# Antibody mutations at a methyltransferase DNA-binding domain

The target is a methylated-DNA-[protein]-cysteine S-methyltransferase DNA binding domain-containing protein from Acidobacteriota.

Target sequence: MSWDPVYRLVKQIPRGRVLTYGALARALRLQGGARSAGRAMAASPSGKGIPWHRVVGDRGRILIREPYASLQRKLLESEGVAVVGHQVDLAQHLWNPPHKSTRRKKKKSSRPS

Starting Fv, numbered sequentially along each chain: VH: QVQLQESGPGLVKPSETLSLTCTVSGFSVSGAFWHWVRQAPGKGLEWLGVIFGDIELYYNTPFTSRLTISVDTSKNQFSLKLSSVTAADTAVYYCARDNGRAFDHWGQGTLVTVSS VL: EIVLTQSPDFQSVTPKEKVTITCRASQSVEDYLHWYQQKPDQSPKLLIKHASELASGIPSRFSGSGSGTDFTLTINSLEAEDAATYYCQQSYSVPFTFGQGTKLEIK

A model of the two together, with the target as the first chain:
Amino acid sequence: MSWDPVYRLVKQIPRGRVLTYGALARALRLQGGARSAGRAMAASPSGKGIPWHRVVGDRGRILIREPYASLQRKLLESEGVAVVGHQVDLAQHLWNPPHKSTRRKKKKSSRPS
Amino acid sequence: QVQLQESGPGLVKPSETLSLTCTVSGFSVSGAFWHWVRQAPGKGLEWLGVIFGDIELYYNTPFTSRLTISVDTSKNQFSLKLSSVTAADTAVYYCARDNGRAFDHWGQGTLVTVSS
Amino acid sequence: EIVLTQSPDFQSVTPKEKVTITCRASQSVEDYLHWYQQKPDQSPKLLIKHASELASGIPSRFSGSGSGTDFTLTINSLEAEDAATYYCQQSYSVPFTFGQGTKLEIK
């Protein structure tokens, strides 16, 4: 299975915003859920501009191991996203992914076309 | 098409600083993970440390006080400085790119001999 | 730090035979275990990443398996150019570490 759809969505996360592994997995209906999203971030290819650091755990937690945890903190802080107690404030920084092809039924039933 | 090449003096005197440069072509040094690994003659591989772009991440424990890894983005290079060297630092030194947590590109290696 | 122990240290092998090399980690590394081939006077070359994924350009006679603490590199039909030293490496936890190496020679 290709992770390309995951990387395309992650590249849309704006600077200063974050998405959770769970939300990423739900938006793309990943088999294996949040764990699969985490594996995709760990496997992300170099030099493709993939902002894996903008993907965090439940409640905004930094879940990856060193040295990547320290790097994620530094990159987020350089974007104005404070990391306090290994967490990002999701109320302030959570990004809502676009609703296009990733929201089935809800989008069809609530919108006349 | 990605290529890495180590360069620097092959002979360094004890107590002095070993200084090496890795020149990267076909790929930008910015925004990627860069590693140094060494191999003493007839011995195995020893990981030295990693940076991400110009951000120092981690140096292996025996080297934390002596090792600096740095980047020159204008020349697309990253470098190693190891201070206070001894004969135990004699090794072939490799630079390597991290891609998805594995070292997919390595330089050719350069032998540095520490000898009085 | 995580110690990787390879077995055997050395093996003399006849061409076309199957070769198995093991790597055991002192604690779980999940699938963050990689295999490299190093020929004399050459730099290491990535063979297998994440325990079982064949790296680009590597012949299909190479394969890897395992997870957690026990890993295996297999060469299904050894060729003369496979004479080399093989290393496993973990990228699960800093400091990153290598096994001590397994040297294969051709009989």

All structures and binding effects here are computer predictions, not measurements.

## CDR-H3, CDR-L3 and their neighbours

What follows from VH p.Gly100Thr with VL p.His50Glu and p.Tyr92Phe? VH Gly100 grazes target Ala42, Ala43 and Ser44, VL His50 has no steady partner, and VL Tyr92 contacts target Arg65.

Predicted binding is much weaker, so the start remains the incumbent, the best design so far. VL Phe92 preserves the Arg65 contacts, but VH Asp98 and Asn99 lose their hydrogen bonds to target Ser46. Threonine's branched side chain may displace CDR-H3.

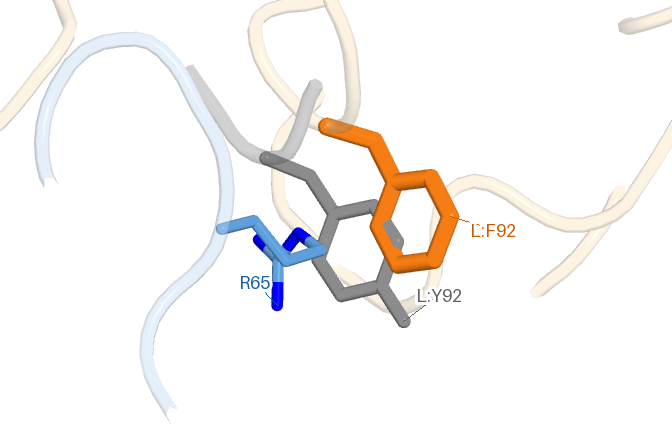
VL p.Tyr92Phe beside target Arg65, with the old side chain gray, the new one orange and target residues blue. Here and below, any dashes link polar atoms that lie close in one sampled model; the discussion ignores those that don't recur across predictions.

How does VH p.Arg101Gly fare with VL p.Ser91Met and p.Val94Leu? VH Arg101 rests against target Ala42 and Tyr68, VL Val94 meets target Glu66 and Pro67, and VL Ser91 makes no lasting contact.

This variant is expected to be a much weaker binder and cannot be placed reliably. Losing arginine's long side chain may remove important packing.

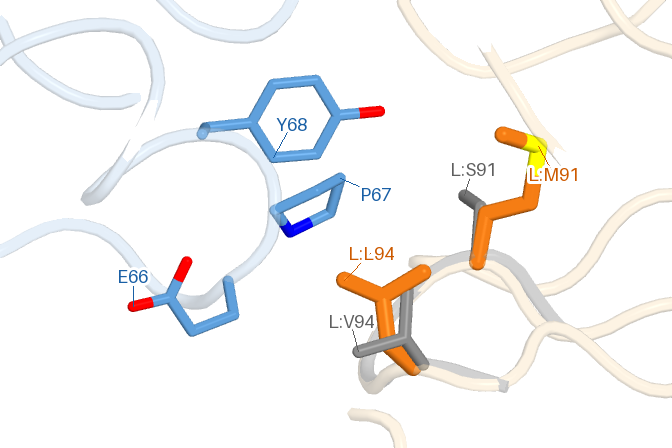
VL p.Val94Leu and p.Ser91Met, overlaid on the incumbent's pose near target Glu66, Pro67 and Tyr68.

What about VH p.Tyr58Ile with VL p.Val94Asn? VH Tyr58 skims target Pro67, where VL Val94 also packs.

Predicted binding is weaker. VH Ile58 settles against target Glu66 and Pro67, but VL Asn94 only brushes Glu66, suggesting that a polar amide replaces valine's packing poorly.

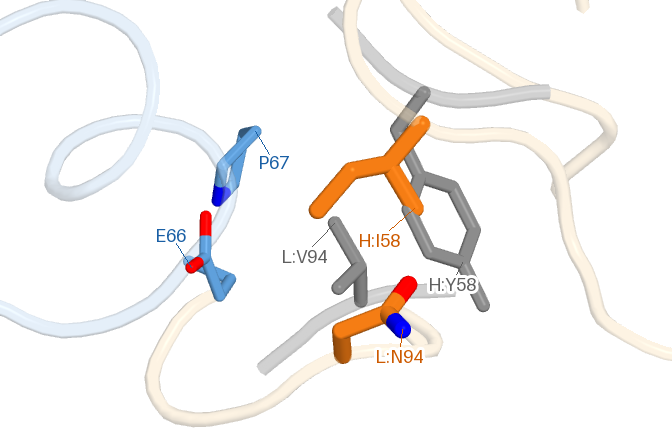
VH p.Tyr58Ile and VL p.Val94Asn beside target Glu66 and Pro67.

What happens with VH p.Asn99Thr and VL p.Tyr32Asp? VH Asn99 hydrogen-bonds to the backbone of target Ser46, while VL Tyr32 touches target Ala42.

The result is much weaker predicted binding. VL Asp32 forms a salt bridge with target Arg65, but VH Thr99 lacks the hydrogen bond and VH Arg101 leaves Ala42. Those losses probably outweigh the new charge pair.

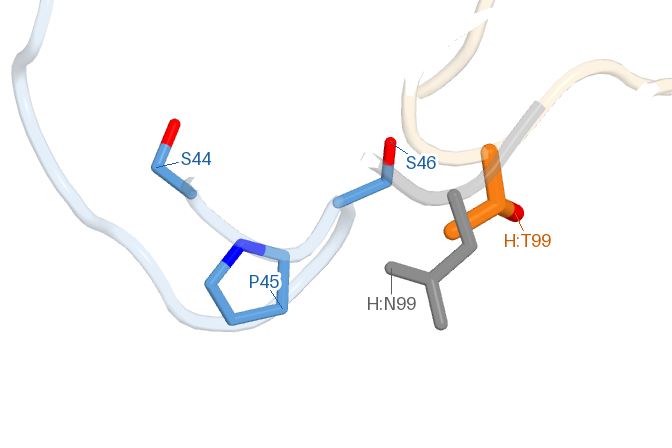
VH p.Asn99Thr beside target Ser44, Pro45 and Ser46.

How does binding respond to VH p.Phe52Arg with VL p.Asp31Lys and p.Phe96Trp? The original residues respectively cover target Leu71, form a salt bridge with target Arg39 and lean on target Tyr68.

Predicted binding is far weaker, with no dependable pose. Plausibly, arginine suits the hydrophobic Leu71 poorly and lysine repels Arg39.

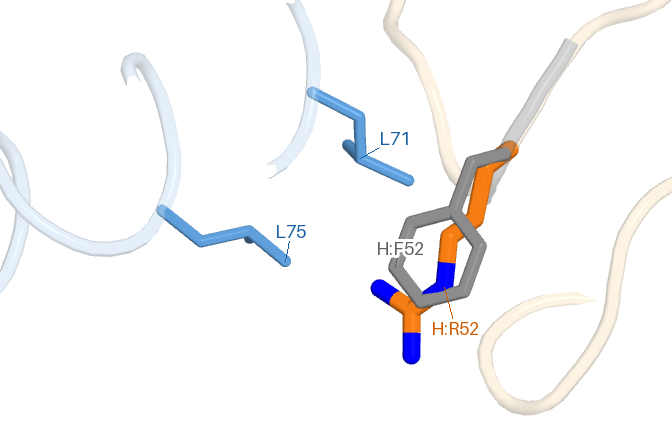
VH p.Phe52Arg, overlaid on the incumbent's pose near target Leu71 and Leu75.

## Around target Glu66 and the adjoining helix

What do VL p.Glu30Asp and p.Val94Ala do? VL Glu30 scarcely reaches target Arg65, and VL Val94 lies against target Glu66 and Pro67.

Predicted binding is stronger, and both mutations enter the incumbent. VL Ala94 makes a backbone-to-backbone hydrogen bond with Glu66, VL Ser93 gains contact with Arg65, and VL Asp30 grazes target Arg35. The smaller alanine may let the backbones approach, though its contribution is not isolated.

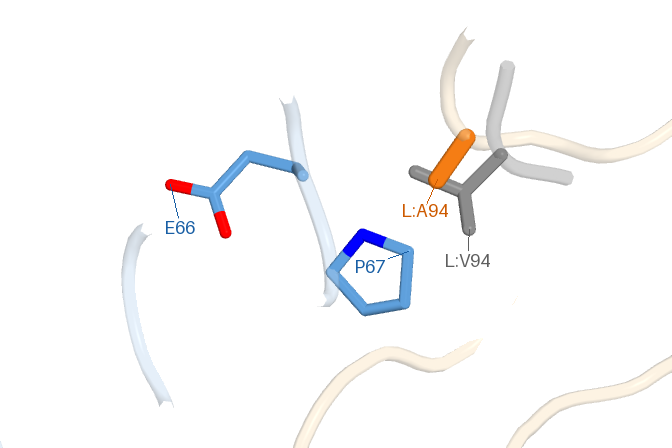
VL p.Val94Ala beside target Glu66 and Pro67.

What if VH p.Asp98Phe and p.Asn99Leu accompany VL p.Ala94Tyr? In the incumbent, these positions hydrogen-bond to target Tyr68, Ser46 and Glu66, respectively.

The variant is expected to be a weaker binder. Its pose shifts: VH Phe98 meets target Pro67 and VL Tyr94 hydrogen-bonds to target Ser70, while VH Leu99 and Phe27 disengage from Ser46. The new contacts apparently fail to replace the original hydrogen bonds.

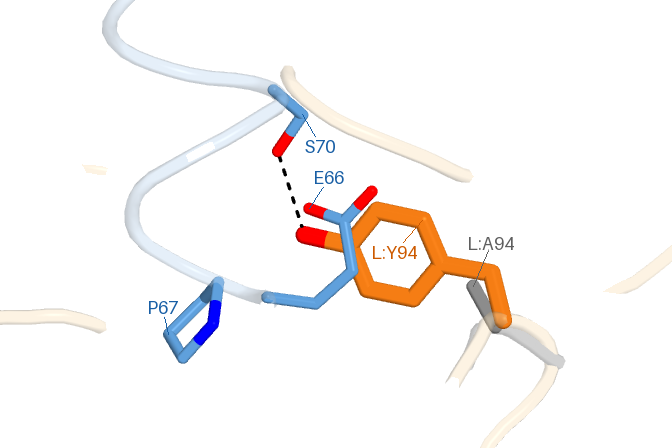
VL p.Ala94Tyr near target Glu66, Pro67 and Ser70, with the incumbent overlaid on the variant's pose.

What comes of VH p.Phe33Leu and p.Phe52Tyr with VL p.Tyr32Glu? VH Phe33 touches target Trp52, Tyr68 and Leu71, VH Phe52 shares Leu71, and VL Tyr32 meets target Ala42.

Stronger predicted binding makes this the incumbent. VH Leu33 retains Tyr68 and Leu71, and VH Tyr52 extends to target Leu75. Salt bridges link VL Glu32 to target Arg65 and VL Asp30 to target Arg35 and Arg39. Charge matching and helix packing could both contribute.

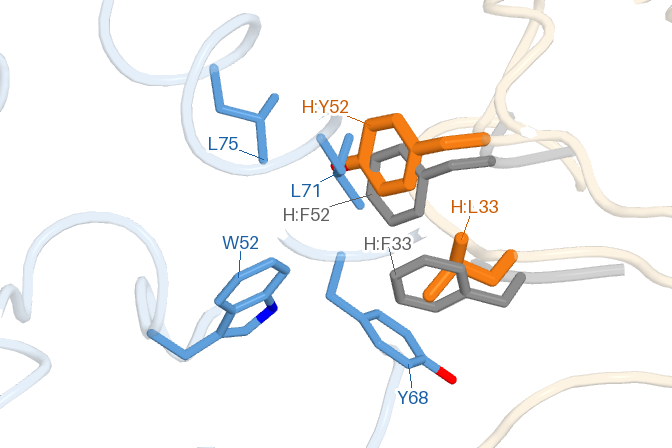
VH p.Phe33Leu and p.Phe52Tyr among target Trp52, Tyr68, Leu71 and Leu75.

How do VH p.Leu33Gly and p.Gly100Asp compare? VH Leu33 sits against target Tyr68 and Leu71, and VH Gly100 now shares a backbone hydrogen bond with target Ser44.

Predicted binding is much weaker. VH Gly33 loses steady contact, VH Asp100 merely brushes target Ala42, and VH Asn99 loses its bond to target Ser46. Position 33 likely needs a hydrophobic side chain, whereas position 100 may lack room for any side chain.

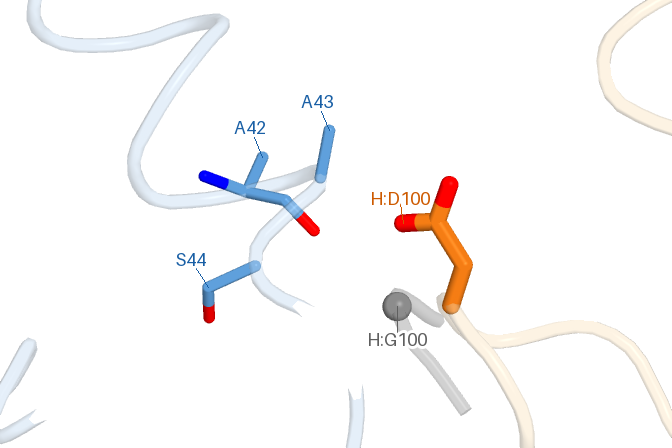
VH p.Gly100Asp beside target Ala42, Ala43 and Ser44.

Where do VH p.Tyr52Met and p.Arg101Trp lead? VH Tyr52 spans target Leu71 and Leu75, while VH Arg101 contacts target Ala42 and Tyr68, close to the like-charged target Arg65.

They give far weaker predicted binding and no settled pose. Any relief of charge repulsion may be outweighed by tryptophan's bulk or the loss of tyrosine's ring.

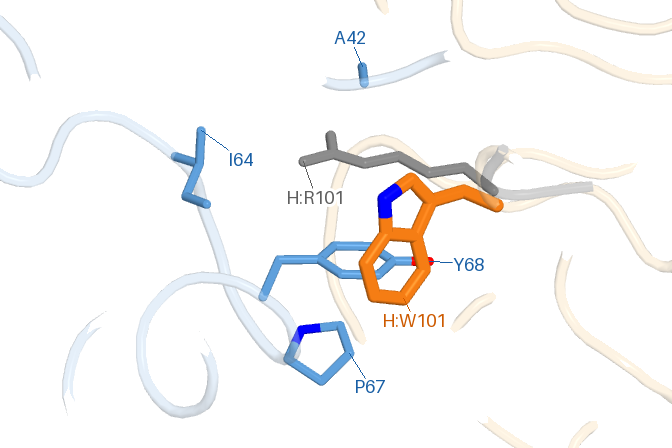
VH p.Arg101Trp, overlaid on the incumbent's pose near target Ala42, Ile64, Pro67 and Tyr68.

## The target's arginines and Tyr68

What is the effect of VL p.Asp31Asn and p.Phe96Leu? VL Asp31 has a salt bridge to target Arg39, and VL Phe96 presses against target Pro67 and Tyr68.

This is expected to be a stronger binder, and both mutations carry forward. VL Asn31 touches Arg39 without the bridge, VL Leu96 makes only glancing contact, and VH Tyr58 replaces VH Leu57 against Pro67. These contacts do not readily explain the gain.

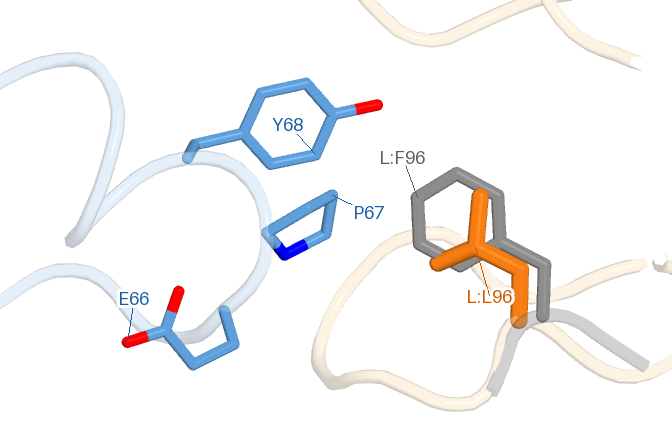
VL p.Phe96Leu beside target Glu66, Pro67 and Tyr68.

What does a trial of VH p.Arg101Trp with VL p.Tyr92Glu and p.Ser93Lys yield? VH Arg101 still spans target Ala42 and Tyr68. Both VL residues contact target Arg65, with Tyr92 adding a hydrogen bond.

Predicted binding is much weaker, and the pose is uncertain. Tryptophan may again fit badly, and lysine could repel Arg65.

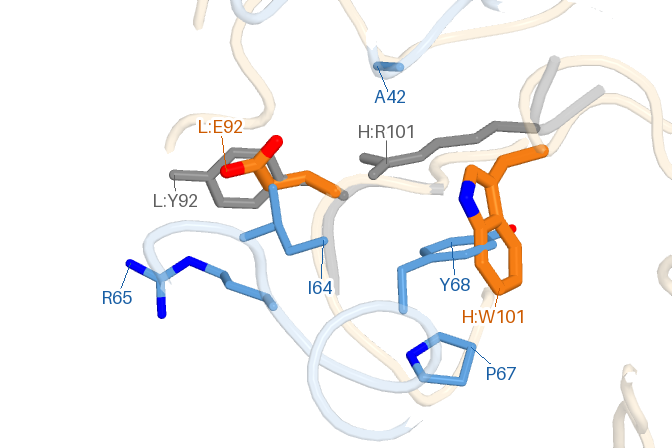
VH p.Arg101Trp and VL p.Tyr92Glu, overlaid on the incumbent's pose near target Ala42, Arg65 and Tyr68.

And VH p.Tyr52Arg, p.Asp98Glu and p.Arg101Ser? VH Tyr52 covers target Leu71 and Leu75, while VH Asp98 hydrogen-bonds to target Tyr68, which VH Arg101 also touches.

A much weaker binder is expected, without a trustworthy pose. Charge beside the leucines and disrupted contacts around Tyr68 are both possible causes.

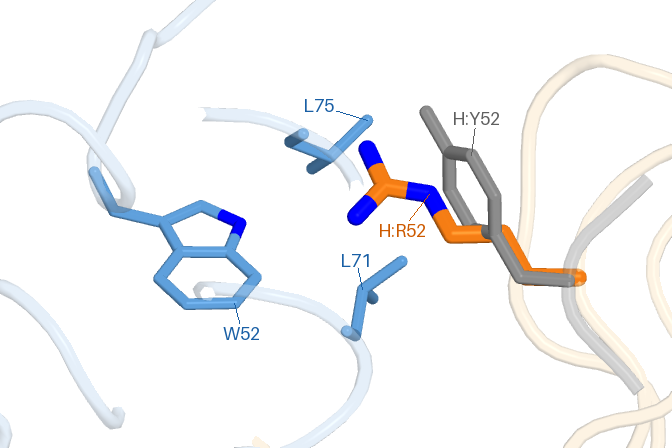
VH p.Tyr52Arg, overlaid on the incumbent's pose near target Trp52, Leu71 and Leu75.

What happens when VH p.Leu33Phe joins VL p.Asp30Thr and p.Ala94Thr? VH Leu33 meets target Tyr68 and Leu71, VL Asp30 pairs with target Arg35 and Arg39, and VL Ala94 bonds to target Glu66.

Predicted binding is far weaker. VH Phe33 regains target Trp52, but VL Thr30 lacks the salt bridges, and VL Thr94 trades the backbone bond for packing against target Pro67. The lost polar contacts probably matter more than the added packing.

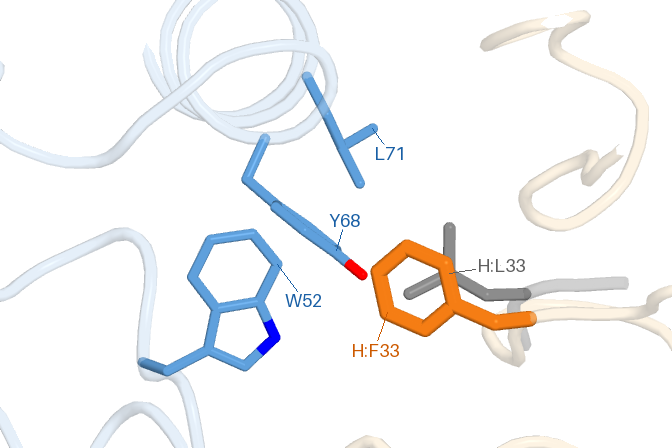
VH p.Leu33Phe beside target Trp52, Tyr68 and Leu71.

## Across CDR-H2, CDR-H3 and CDR-L3

How does VH p.Asn99Asp fare with VL p.Leu96Tyr? VH Asn99 bonds to the backbone of target Ser46, and VL Leu96 lightly touches target Pro67 and Tyr68.

The pair gives much weaker predicted binding. Yet VH Asp99 keeps that bond and adds another to Ser46, while VL Tyr96 hydrogen-bonds to Tyr68. The contacts leave this unexplained, though burying charged or polar groups may be costly.

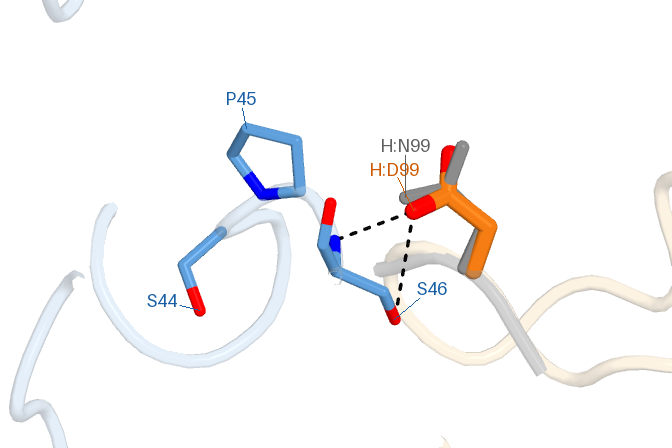
VH p.Asn99Asp beside target Ser44, Pro45 and Ser46.

What about VH p.Leu33Phe, p.Tyr58Thr and p.Arg101Gln? VH Leu33 and Arg101 both contact target Tyr68, and VH Tyr58 lies along target Glu66 and Pro67.

Predicted binding is much weaker, and no convincing pose emerges. Every trial replacing VH Arg101 ends this way, suggesting that it matters, although none changes it alone.

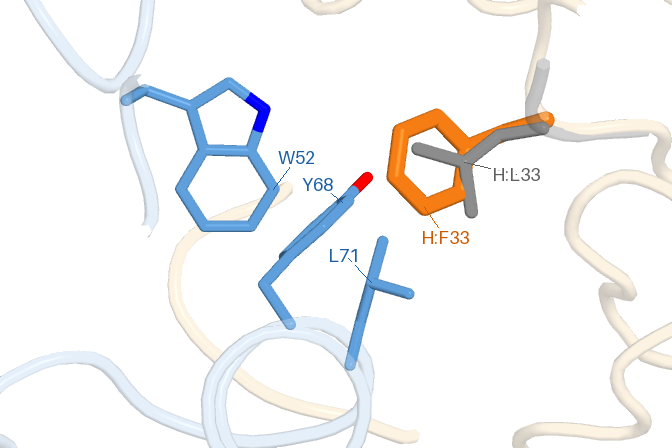
VH p.Leu33Phe, overlaid on the incumbent's pose near target Trp52, Tyr68 and Leu71.

What results from VH p.Leu57Asp, p.Asp98Trp and p.Gly100Arg? VH Leu57 rests on target Leu71 and Lys74, while VH Asp98 and Gly100 hydrogen-bond to target Tyr68 and Ser44, respectively.

The variant is expected to be a far weaker binder, and its placement is unresolved. The large side chains may crowd CDR-H3, and aspartate probably sacrifices hydrophobic packing.

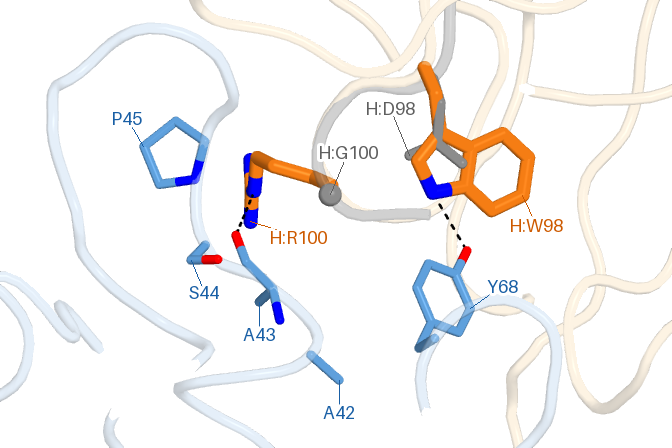
VH p.Gly100Arg and p.Asp98Trp near target Ala42, Ala43, Ser44, Pro45 and Tyr68.

How does VH p.Ile55Leu combine with VL p.Ser91Arg and p.Tyr92Val? VH Ile55 contacts target Lys74, VL Ser91 skims target Tyr68, and VL Tyr92 packs and hydrogen-bonds with target Arg65.

Predicted binding is much weaker, with no reliable pose to inspect. Arginine may be too large for serine's place, and valine cannot offer a side-chain hydrogen bond.

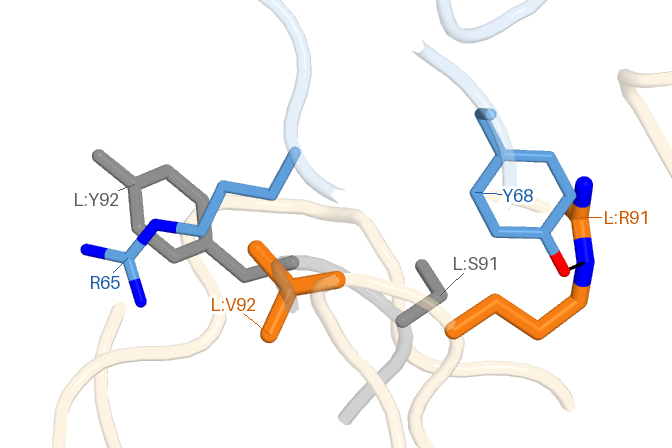
VL p.Tyr92Val and p.Ser91Arg near target Arg65 and Tyr68.

## The whole interface

The best design carries VH p.Phe33Leu and p.Phe52Tyr with VL p.Glu30Asp, p.Asp31Asn, p.Tyr32Glu, p.Val94Ala and p.Phe96Leu. Its interface is modelled confidently, and its predicted binding is much stronger than that of the start.

Its sequence: VH: QVQLQESGPGLVKPSETLSLTCTVSGFSVSGALWHWVRQAPGKGLEWLGVIYGDIELYYNTPFTSRLTISVDTSKNQFSLKLSSVTAADTAVYYCARDNGRAFDHWGQGTLVTVSS VL: EIVLTQSPDFQSVTPKEKVTITCRASQSVDNELHWYQQKPDQSPKLLIKHASELASGIPSRFSGSGSGTDFTLTINSLEAEDAATYYCQQSYSAPLTFGQGTKLEIK

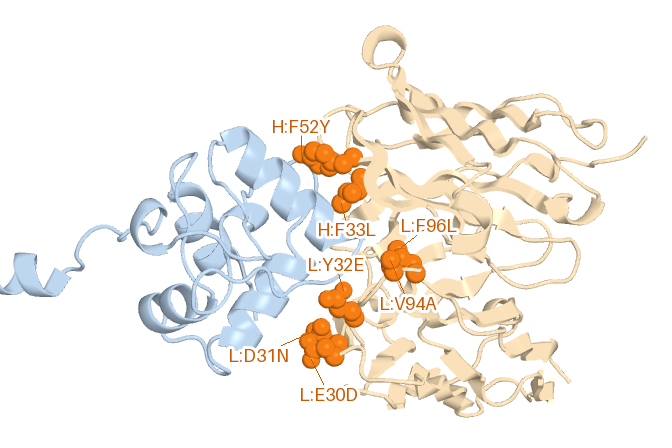
The final complex, with the target pale blue, the binder pale orange and side chains that differ from the start as orange spheres.

The predictions favor hydrophobic and aromatic side chains along the target helix from Pro67 to Leu75, supplied by VH Leu33, Tyr52, Ile55, Leu57 and Tyr58. They also favor an unchanged CDR-H3: VH Asp98, Asn99 and Gly100 hydrogen-bond to target Tyr68, Ser46 and Ser44, while the long VH Arg101 spans target Ala42 and Tyr68.

In VL, the preferred pattern is acidic residues at 30 and 32 facing the target's arginines, tyrosine at 92 against target Arg65, a small alanine at 94 and leucine at 96.

Because the mutations come in groups, individual preferences remain inferences. With that limit, the predictions argue against replacing VH Asn99 or Arg101, adding a side chain at VH Gly100, enlarging VL Ser91 or Ala94, and placing charge against the target's leucines or positive charge beside its arginines.